User: What chemical problem does this site on a glutaredoxin domain-containing protein from unclassified Candidatus Saccharibacteria pose for an antibody Fv?

Reply: It mixes hydrophobic side chains with acidic groups and exposed backbone, so a binder must cover the greasy parts without stranding the polar ones. Every structure and outcome here is computed, and none is measured.

User: The target sequence is MAKDITIYTTNTCAYCVMVKKWLTAKGKPYQEVNLDETPERAEEAYKISGQLAVPVTVVTKDDDQKEVIIGYNLAKLAPAVS

The starting Fv, numbered sequentially along each chain, is VH: QVQLQESGAEVMKPGASVKISCKATGYTYKLYIYEWMKQRPGGGLEYIGEIFTRLDKIYYNEKFKGKATFTADTSSNTAYMQLSSLTSEDSAVYYCARKDFSGEYWGQGTTLTVSS VL: DIELTQSPATLSVTPGDSVSLSCRASQSVVEFLHWYQQKSHEPPRLLIKYLIEPFSGIPSRFSGSGSGTDFTLSINSVETEDFGMYFCGQRYQKPYTFGGGTKLEIK

Co-folded model of the target and the binder:
Amino acid sequence: MAKDITIYTTNTCAYCVMVKKWLTAKGKPYQEVNLDETPERAEEAYKISGQLAVPVTVVTKDDDQKEVIIGYNLAKLAPAVS
Amino acid sequence: QVQLQESGAEVMKPGASVKISCKATGYTYKLYIYEWMKQRPGGGLEYIGEIFTRLDKIYYNEKFKGKATFTADTSSNTAYMQLSSLTSEDSAVYYCARKDFSGEYWGQGTTLTVSS
Amino acid sequence: DIELTQSPATLSVTPGDSVSLSCRASQSVVEFLHWYQQKSHEPPRLLIKYLIEPFSGIPSRFSGSGSGTDFTLSINSVETEDFGMYFCGQRYQKPYTFGGGTKLEIK
């Protein structure tokens, strides 16, 4: 069960828009971290994802386990947020 | 906006070594990768490899191992590529590019001519 | 290495025409496919990143589409400044590779 959802984005990320729309359609609230607005937070996005592409969606479960989904990947996103 | 300035054109003799520089300005991200590419006459692009300066991680395409050596100076925001044991096969335009979360930015290119 | 095959090699058009350039990968690169433009005597510049995402400052007439192994760059109503070389490049698996290019030229 998803407890918290954070999505890392940039201003030119079309896939980020798609993930946000999908989460909203599923009734799943999320926190957005726009890295172009807060570039000092890029290091946390890299540390948790191991790479420099967005979106990075971090789902924290009720047991505090984290699942990290890179890109627009509904096969991983849907089970993670349910 | 990130801008990359490469060092000027070089004319070298076979057997020599050359060091090409790539200086970045206008950046906002502290996490970035410098990539290097070769473009021979006829237009094809080849990826030489990359250096992730913050983590001191380097990747060389097998075709260029022993030919290319990457270094970087974070205090001057400059990456370097050294090409050793030059032959006429090394005559090309060499590009650096810098990748961060916002995208990928290319330098103007450095033309290398190796002739005897 | 992942091979990228671009077609056609040359595409001759009149300004105002709409065109599609093809890039085919020898194996799936998911969405990690970029498109680059290189005008005569200029460096390549990034046009479209990650299959569909226009890079900063890129005119809206450029768009990307496709999936997995089969990718298209579309230019709606070609302008005179659009003539030049177009490359696809994959960022999925090292060593990263580029297609051979498509030359867009005036008819």

Heavy-chain L31 in CDR-H1 rests on the target's helical E43 and Y46, and light-chain I52 in CDR-L2 on its A14 and Y15. Does binding get worse or better with a candidate combining L31I and I52V?

Reply: Much worse, most likely. I31 adds the target's A42, but V52 loses A14, and hydrogen bonds to the backbone of T12, Y15 and D36 disappear. Neither replacement can be blamed alone. The starting design remains the template, the best so far.

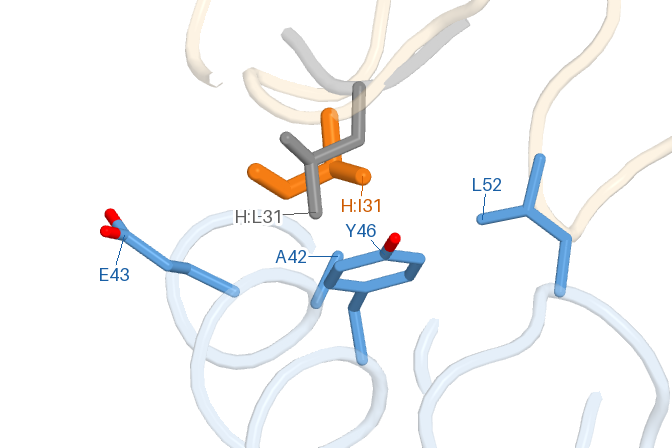
Heavy-chain L31I near the target's A42, E43 and Y46, with the old side chain gray, the new one orange and target residues blue. Each close-up shows one of several predicted models, with close polar atoms joined by dashes; the text counts only contacts that most of the models share.

User: Light-chain E31 in CDR-L1 lies against the target's Y15. What's the verdict on E31F?

Reply: Favourable: predicted binding improves. F31 keeps Y15 and also reaches the target's G71. A ring probably suits this uncharged surface better than a carboxylate, which is costly to strip of water. This candidate becomes the template.

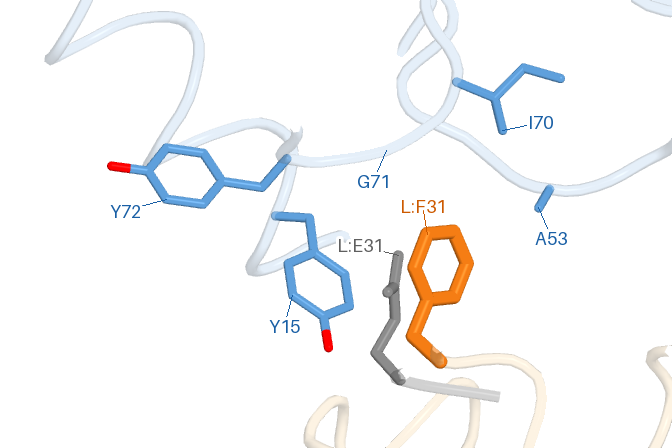
Light-chain E31F with the target's Y15, I70 and G71.

User: In this template, heavy-chain L31 touches the target's A42 and Y46, while heavy-chain D100 in CDR-H3 grazes its L52. Say whether L31Q with D100N raises binding.

Reply: It doesn't; predicted binding falls sharply. Q31 makes no lasting contact, N100 still only grazes, and heavy-chain Y29 loses its hydrogen bonds to the target's D36. Removing a hydrophobic contact may be the cost, though the pairing leaves that uncertain.

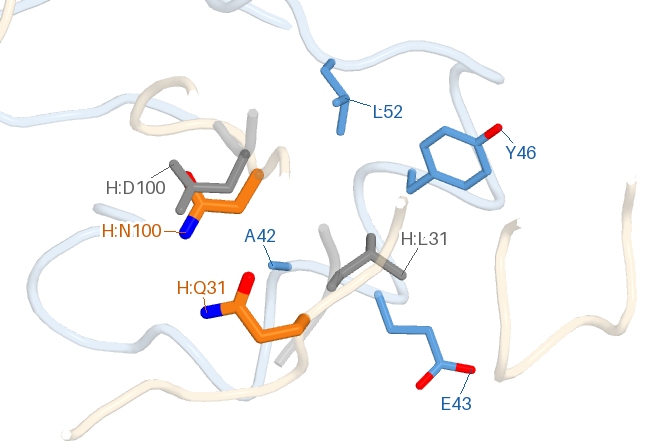
Heavy-chain L31Q and D100N near the target's A42, Y46 and L52.

User: Light-chain E53 in CDR-L2 covers the target's C13, A14 and Y15, hydrogen-bonding to the backbone of the latter two. E53Q: keep or toss?

Reply: Either, as predicted binding is about the same, so the template stays. Q53 still touches C13 and A14 but lacks those bonds. Fresh packing, of light-chain F31 on the target's I70 and light-chain I52 on A14, may compensate.

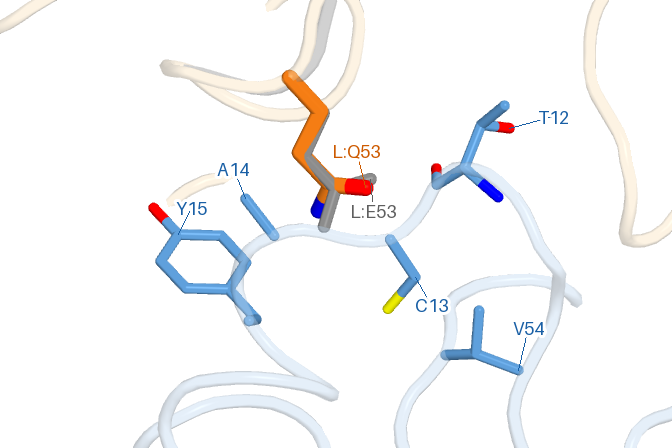
Light-chain E53Q with the target's C13, A14 and Y15.

User: Light-chain F31 touches the target's Y15 and G71. Light-chain Y50 in CDR-L2 sits on the target's A53 and makes a backbone hydrogen bond with Y15. Would the Fv bind better or worse after F31L with Y50W?

Reply: Far worse, the prediction says. W50 keeps the tyrosine's contacts, but L31 trades Y15 and G71 for the target's N73, and light-chain K49 loses its bond to the T12 backbone. That fits a preference for a ring at light-chain 31, although the bulkier tryptophan could also be responsible.

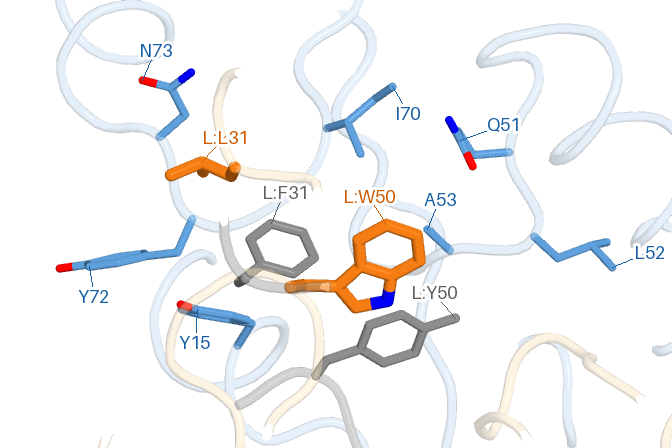
Light-chain F31L and Y50W near the target's Y15, A53 and N73.

User: In CDR-H3, heavy-chain F101 nestles among the target's L35, A42, A45, Y46 and Q51 through V54, while heavy-chain S102 skims its T12 and D36. Indicate whether F101Y with S102Y raises, lowers or preserves binding.

Reply: It lowers predicted binding greatly. Y101 hydrogen-bonds to the backbone of the target's Y46 and Q51, and Y102 to that of L35, but heavy-chain Y29 loses its bonds to the L35 and D36 backbone. The added bulk may crowd that neighbour.

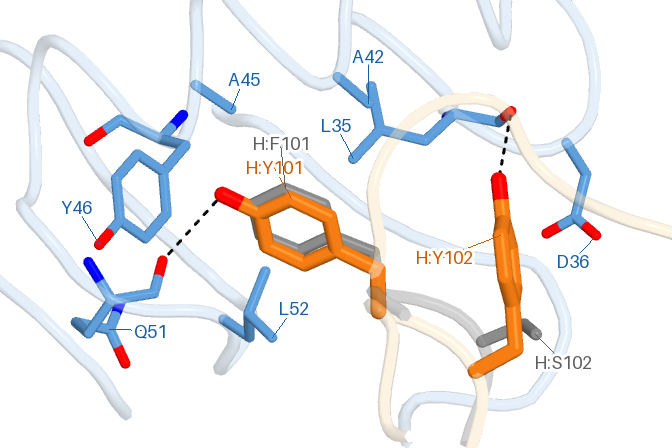
Heavy-chain F101Y and S102Y with the target's L35, D36, Y46 and Q51.

User: Light-chain I52 touches the target's Y15. Does binding get worse or better with I52F?

Reply: Considerably worse, most likely. F52 also reaches the target's M18, yet across the interface heavy-chain Y29 loses P39 and its backbone bonds to L35 and D36. Perhaps the larger side chain shifts how the whole Fv sits.

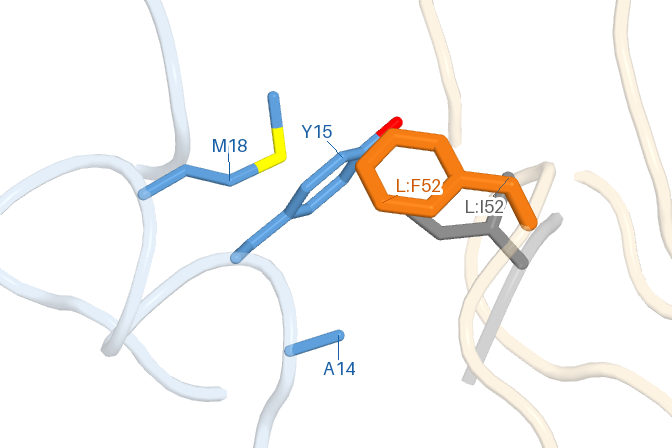
Light-chain I52F with the target's A14, Y15 and M18.

User: Heavy-chain F52 in CDR-H2 leans on the target's Y46. What's the verdict on F52L?

Reply: Neutral. Predicted binding is essentially unchanged, and the template stays. Leucine still meets Y46, so a hydrophobic side chain seems sufficient here, even though some light-chain hydrogen bonds drop away.

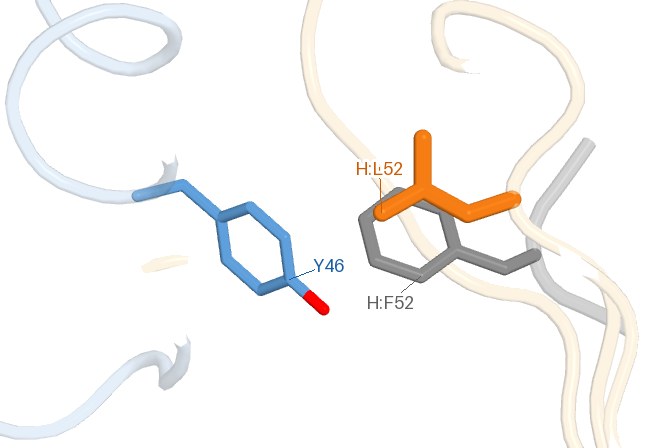
Heavy-chain F52L beside the target's Y46.

User: Heavy-chain L31 touches the target's A42 and Y46, and heavy-chain K99 in CDR-H3 touches its L52. Say whether L31F with K99R raises binding.

Reply: It does, in the prediction, and both replacements enter the template. F31 spans the target's A42, E43 and Y46, while R99 keeps L52. The ring plausibly covers this helix face more fully, but arginine may contribute too.

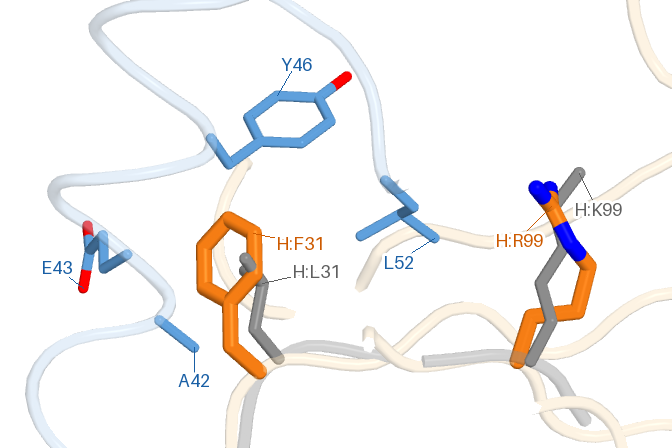
Heavy-chain L31F and K99R with the target's A42, E43, Y46 and L52.

User: Heavy-chain L55 in CDR-H2 lies against the target's Y46, and heavy-chain S102 skims its T12 and D36. L55A with S102G: keep or toss?

Reply: Toss; predicted binding worsens greatly. Neither new residue holds a contact, and heavy-chain Y29 and light-chain K49 lose hydrogen bonds. Uncovering Y46 could be the cause, as could glycine loosening CDR-H3.

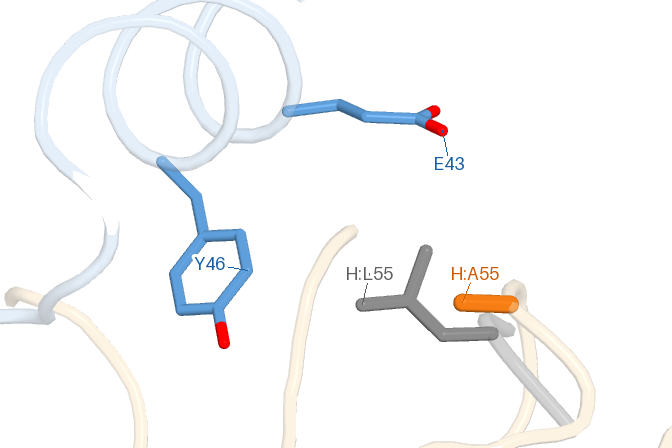
Heavy-chain L55A near the target's E43 and Y46.

User: Heavy-chain F101 fills the pocket lined by the target's L35, A42, A45, L52 and V54. Would the Fv bind better or worse after F101R?

Reply: Far worse, apparently, with no reliable bound arrangement predicted. There are no new contacts to trust, but burying a charge in this largely nonpolar pocket is probably too costly.

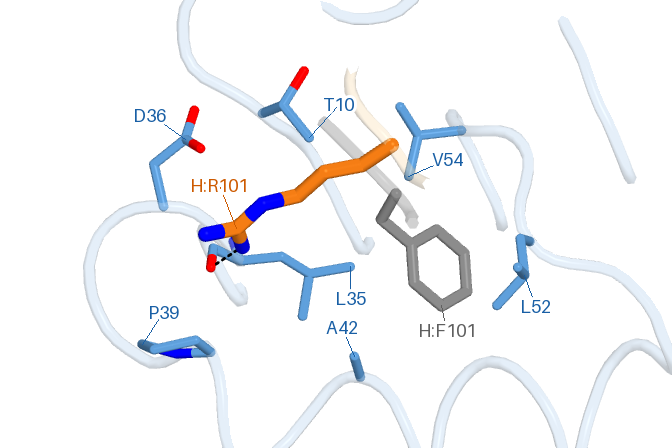
Heavy-chain F101R with the target's L35, A42, L52 and V54.

User: Light-chain S56 in CDR-L2 only brushes the target's T12. Indicate whether S56N raises, lowers or preserves binding.

Reply: It is predicted to preserve it, and the template stays. N56 has no persistent contact, which suggests that this edge position contributes little.

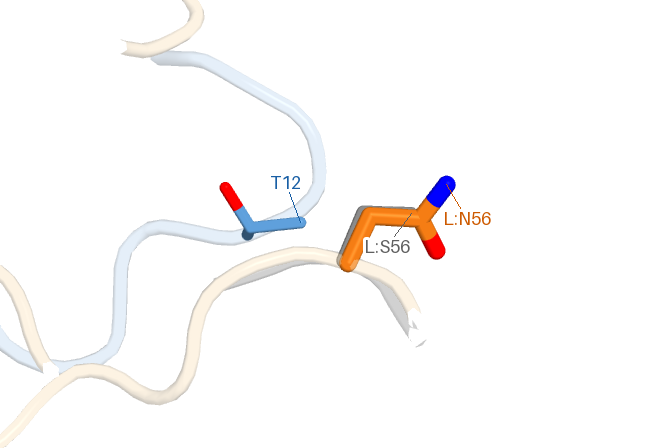
Light-chain S56N near the target's T12.

User: Heavy-chain R54 in CDR-H2 forms a salt bridge with the target's E43. Does binding get worse or better with R54K?

Reply: Most likely neither. Lysine keeps the salt bridge, so either positive side chain seems to serve. The template retains arginine.

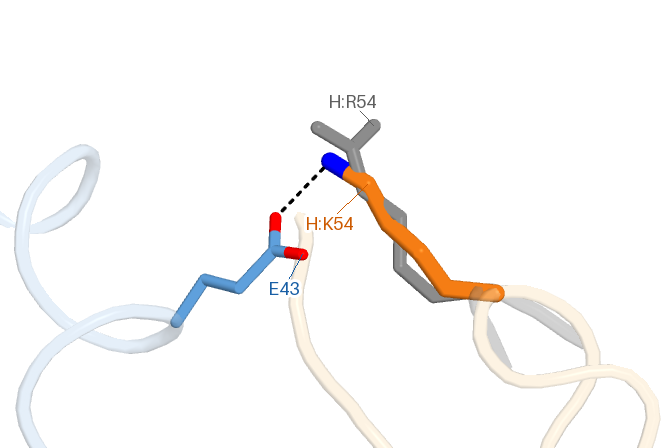
Heavy-chain R54K with the target's E43.

User: Heavy-chain D100 makes only glancing contact with the target's L52. What's the verdict on D100Q?

Reply: Unfavourable, with weaker predicted binding. Q100 is just as marginal, so its own contacts don't explain the drop. Heavy-chain F101 loses the target's Q51 and heavy-chain Y29 loses A42, hinting that aspartate helps shape the loop, which would also fit the candidate containing D100N.

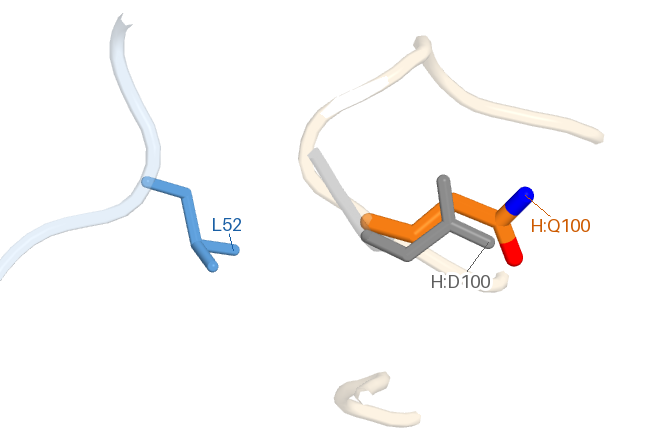
Heavy-chain D100Q near the target's L52.

User: Heavy-chain I33 in CDR-H1 touches the target's L52, and light-chain I52 its Y15. Say whether I33V with I52F raises binding.

Reply: It doesn't; it lowers predicted binding. V33 scarcely reaches the target's L52, while light-chain F52 spreads over A14, Y15 and M18, and light-chain K49 loses a bond to T12. I52F fared badly alone on the earlier template, so valine's share is unclear.

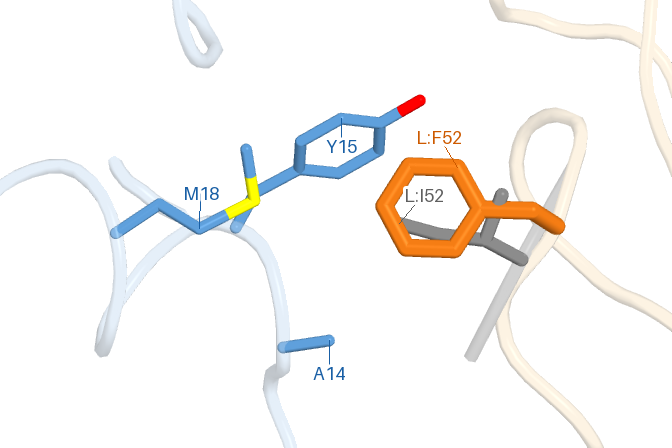
Light-chain I52F beside the target's A14, Y15 and M18.

User: Heavy-chain F31 covers the target's A42, E43 and Y46, and heavy-chain F101 occupies the adjoining pocket. F31D with F101A: keep or toss?

Reply: Toss; predicted binding is far worse, and no dependable complex emerges. Alanine would leave the pocket mostly empty, and aspartate would bring negative charge near the target's E43. Either could be enough.

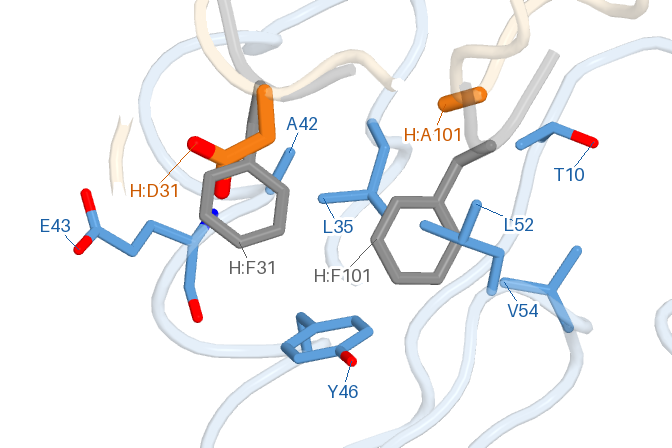
Heavy-chain F31D and F101A, laid onto the earlier design's pose, near the target's L35, A42, E43 and Y46.

User: Heavy-chain S102 sits at the fringe of the target's T12 and D36. Would the Fv bind better or worse after S102R?

Reply: Worse, by the prediction. R102 forms a salt bridge with D36, but heavy-chain Y29 loses its hydrogen bonds to that same residue. The new interaction seems to displace more useful ones.

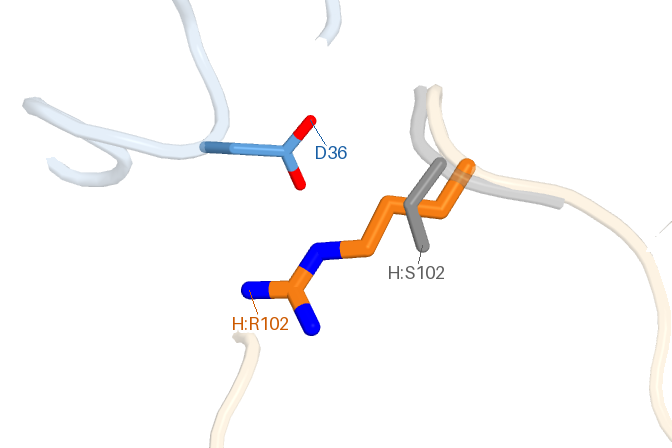
Heavy-chain S102R with the target's D36.

User: Which design comes out best overall?

Reply: The template carrying light-chain E31F and heavy-chain L31F and K99R. It is predicted to bind far better than the start, with a confidently modelled interface.

Its sequence is VH: QVQLQESGAEVMKPGASVKISCKATGYTYKFYIYEWMKQRPGGGLEYIGEIFTRLDKIYYNEKFKGKATFTADTSSNTAYMQLSSLTSEDSAVYYCARRDFSGEYWGQGTTLTVSS VL: DIELTQSPATLSVTPGDSVSLSCRASQSVVFFLHWYQQKSHEPPRLLIKYLIEPFSGIPSRFSGSGSGTDFTLSINSVETEDFGMYFCGQRYQKPYTFGGGTKLEIK

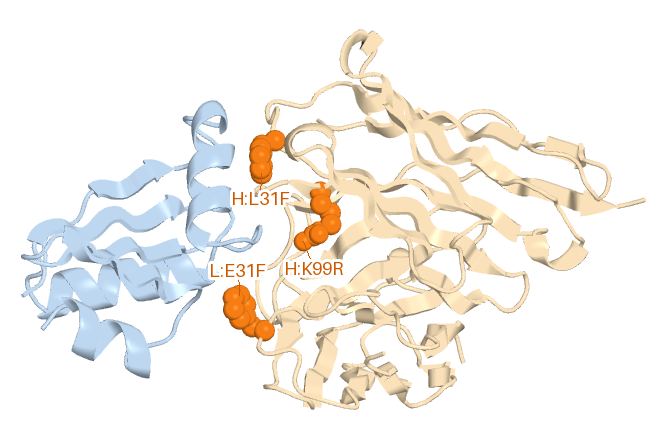
The final complex, with the target pale blue, the binder pale orange and side chains that differ from the start as orange spheres.

User: So what does this target want from a binder?

Reply: The predictions favour phenylalanine at heavy-chain 101, filling the target's pocket between L35, the A42 to Y46 helix and the Q51 to V54 loop. Beside it, heavy-chain Y29 hydrogen-bonds to the target's L35 and D36, and many of the poorer candidates disturb those bonds.

They also favour a ring at light-chain 31, over the target's Y15 and G71, and phenylalanine at heavy-chain 31 together with arginine at 99. The target's Y46 is covered by hydrophobic residues at heavy-chain 52 and 55, and its E43 accepts arginine or lysine at heavy-chain 54. Light-chain K49 and E53 supply hydrogen bonds around the target's T12 to Y15, though glutamine is tolerated at 53.

The predictions argue against putting charge in the pocket, enlarging light-chain I52, or replacing heavy-chain D100 or S102 with the residues tried. A new contact seems to help little if it unsettles those already in place.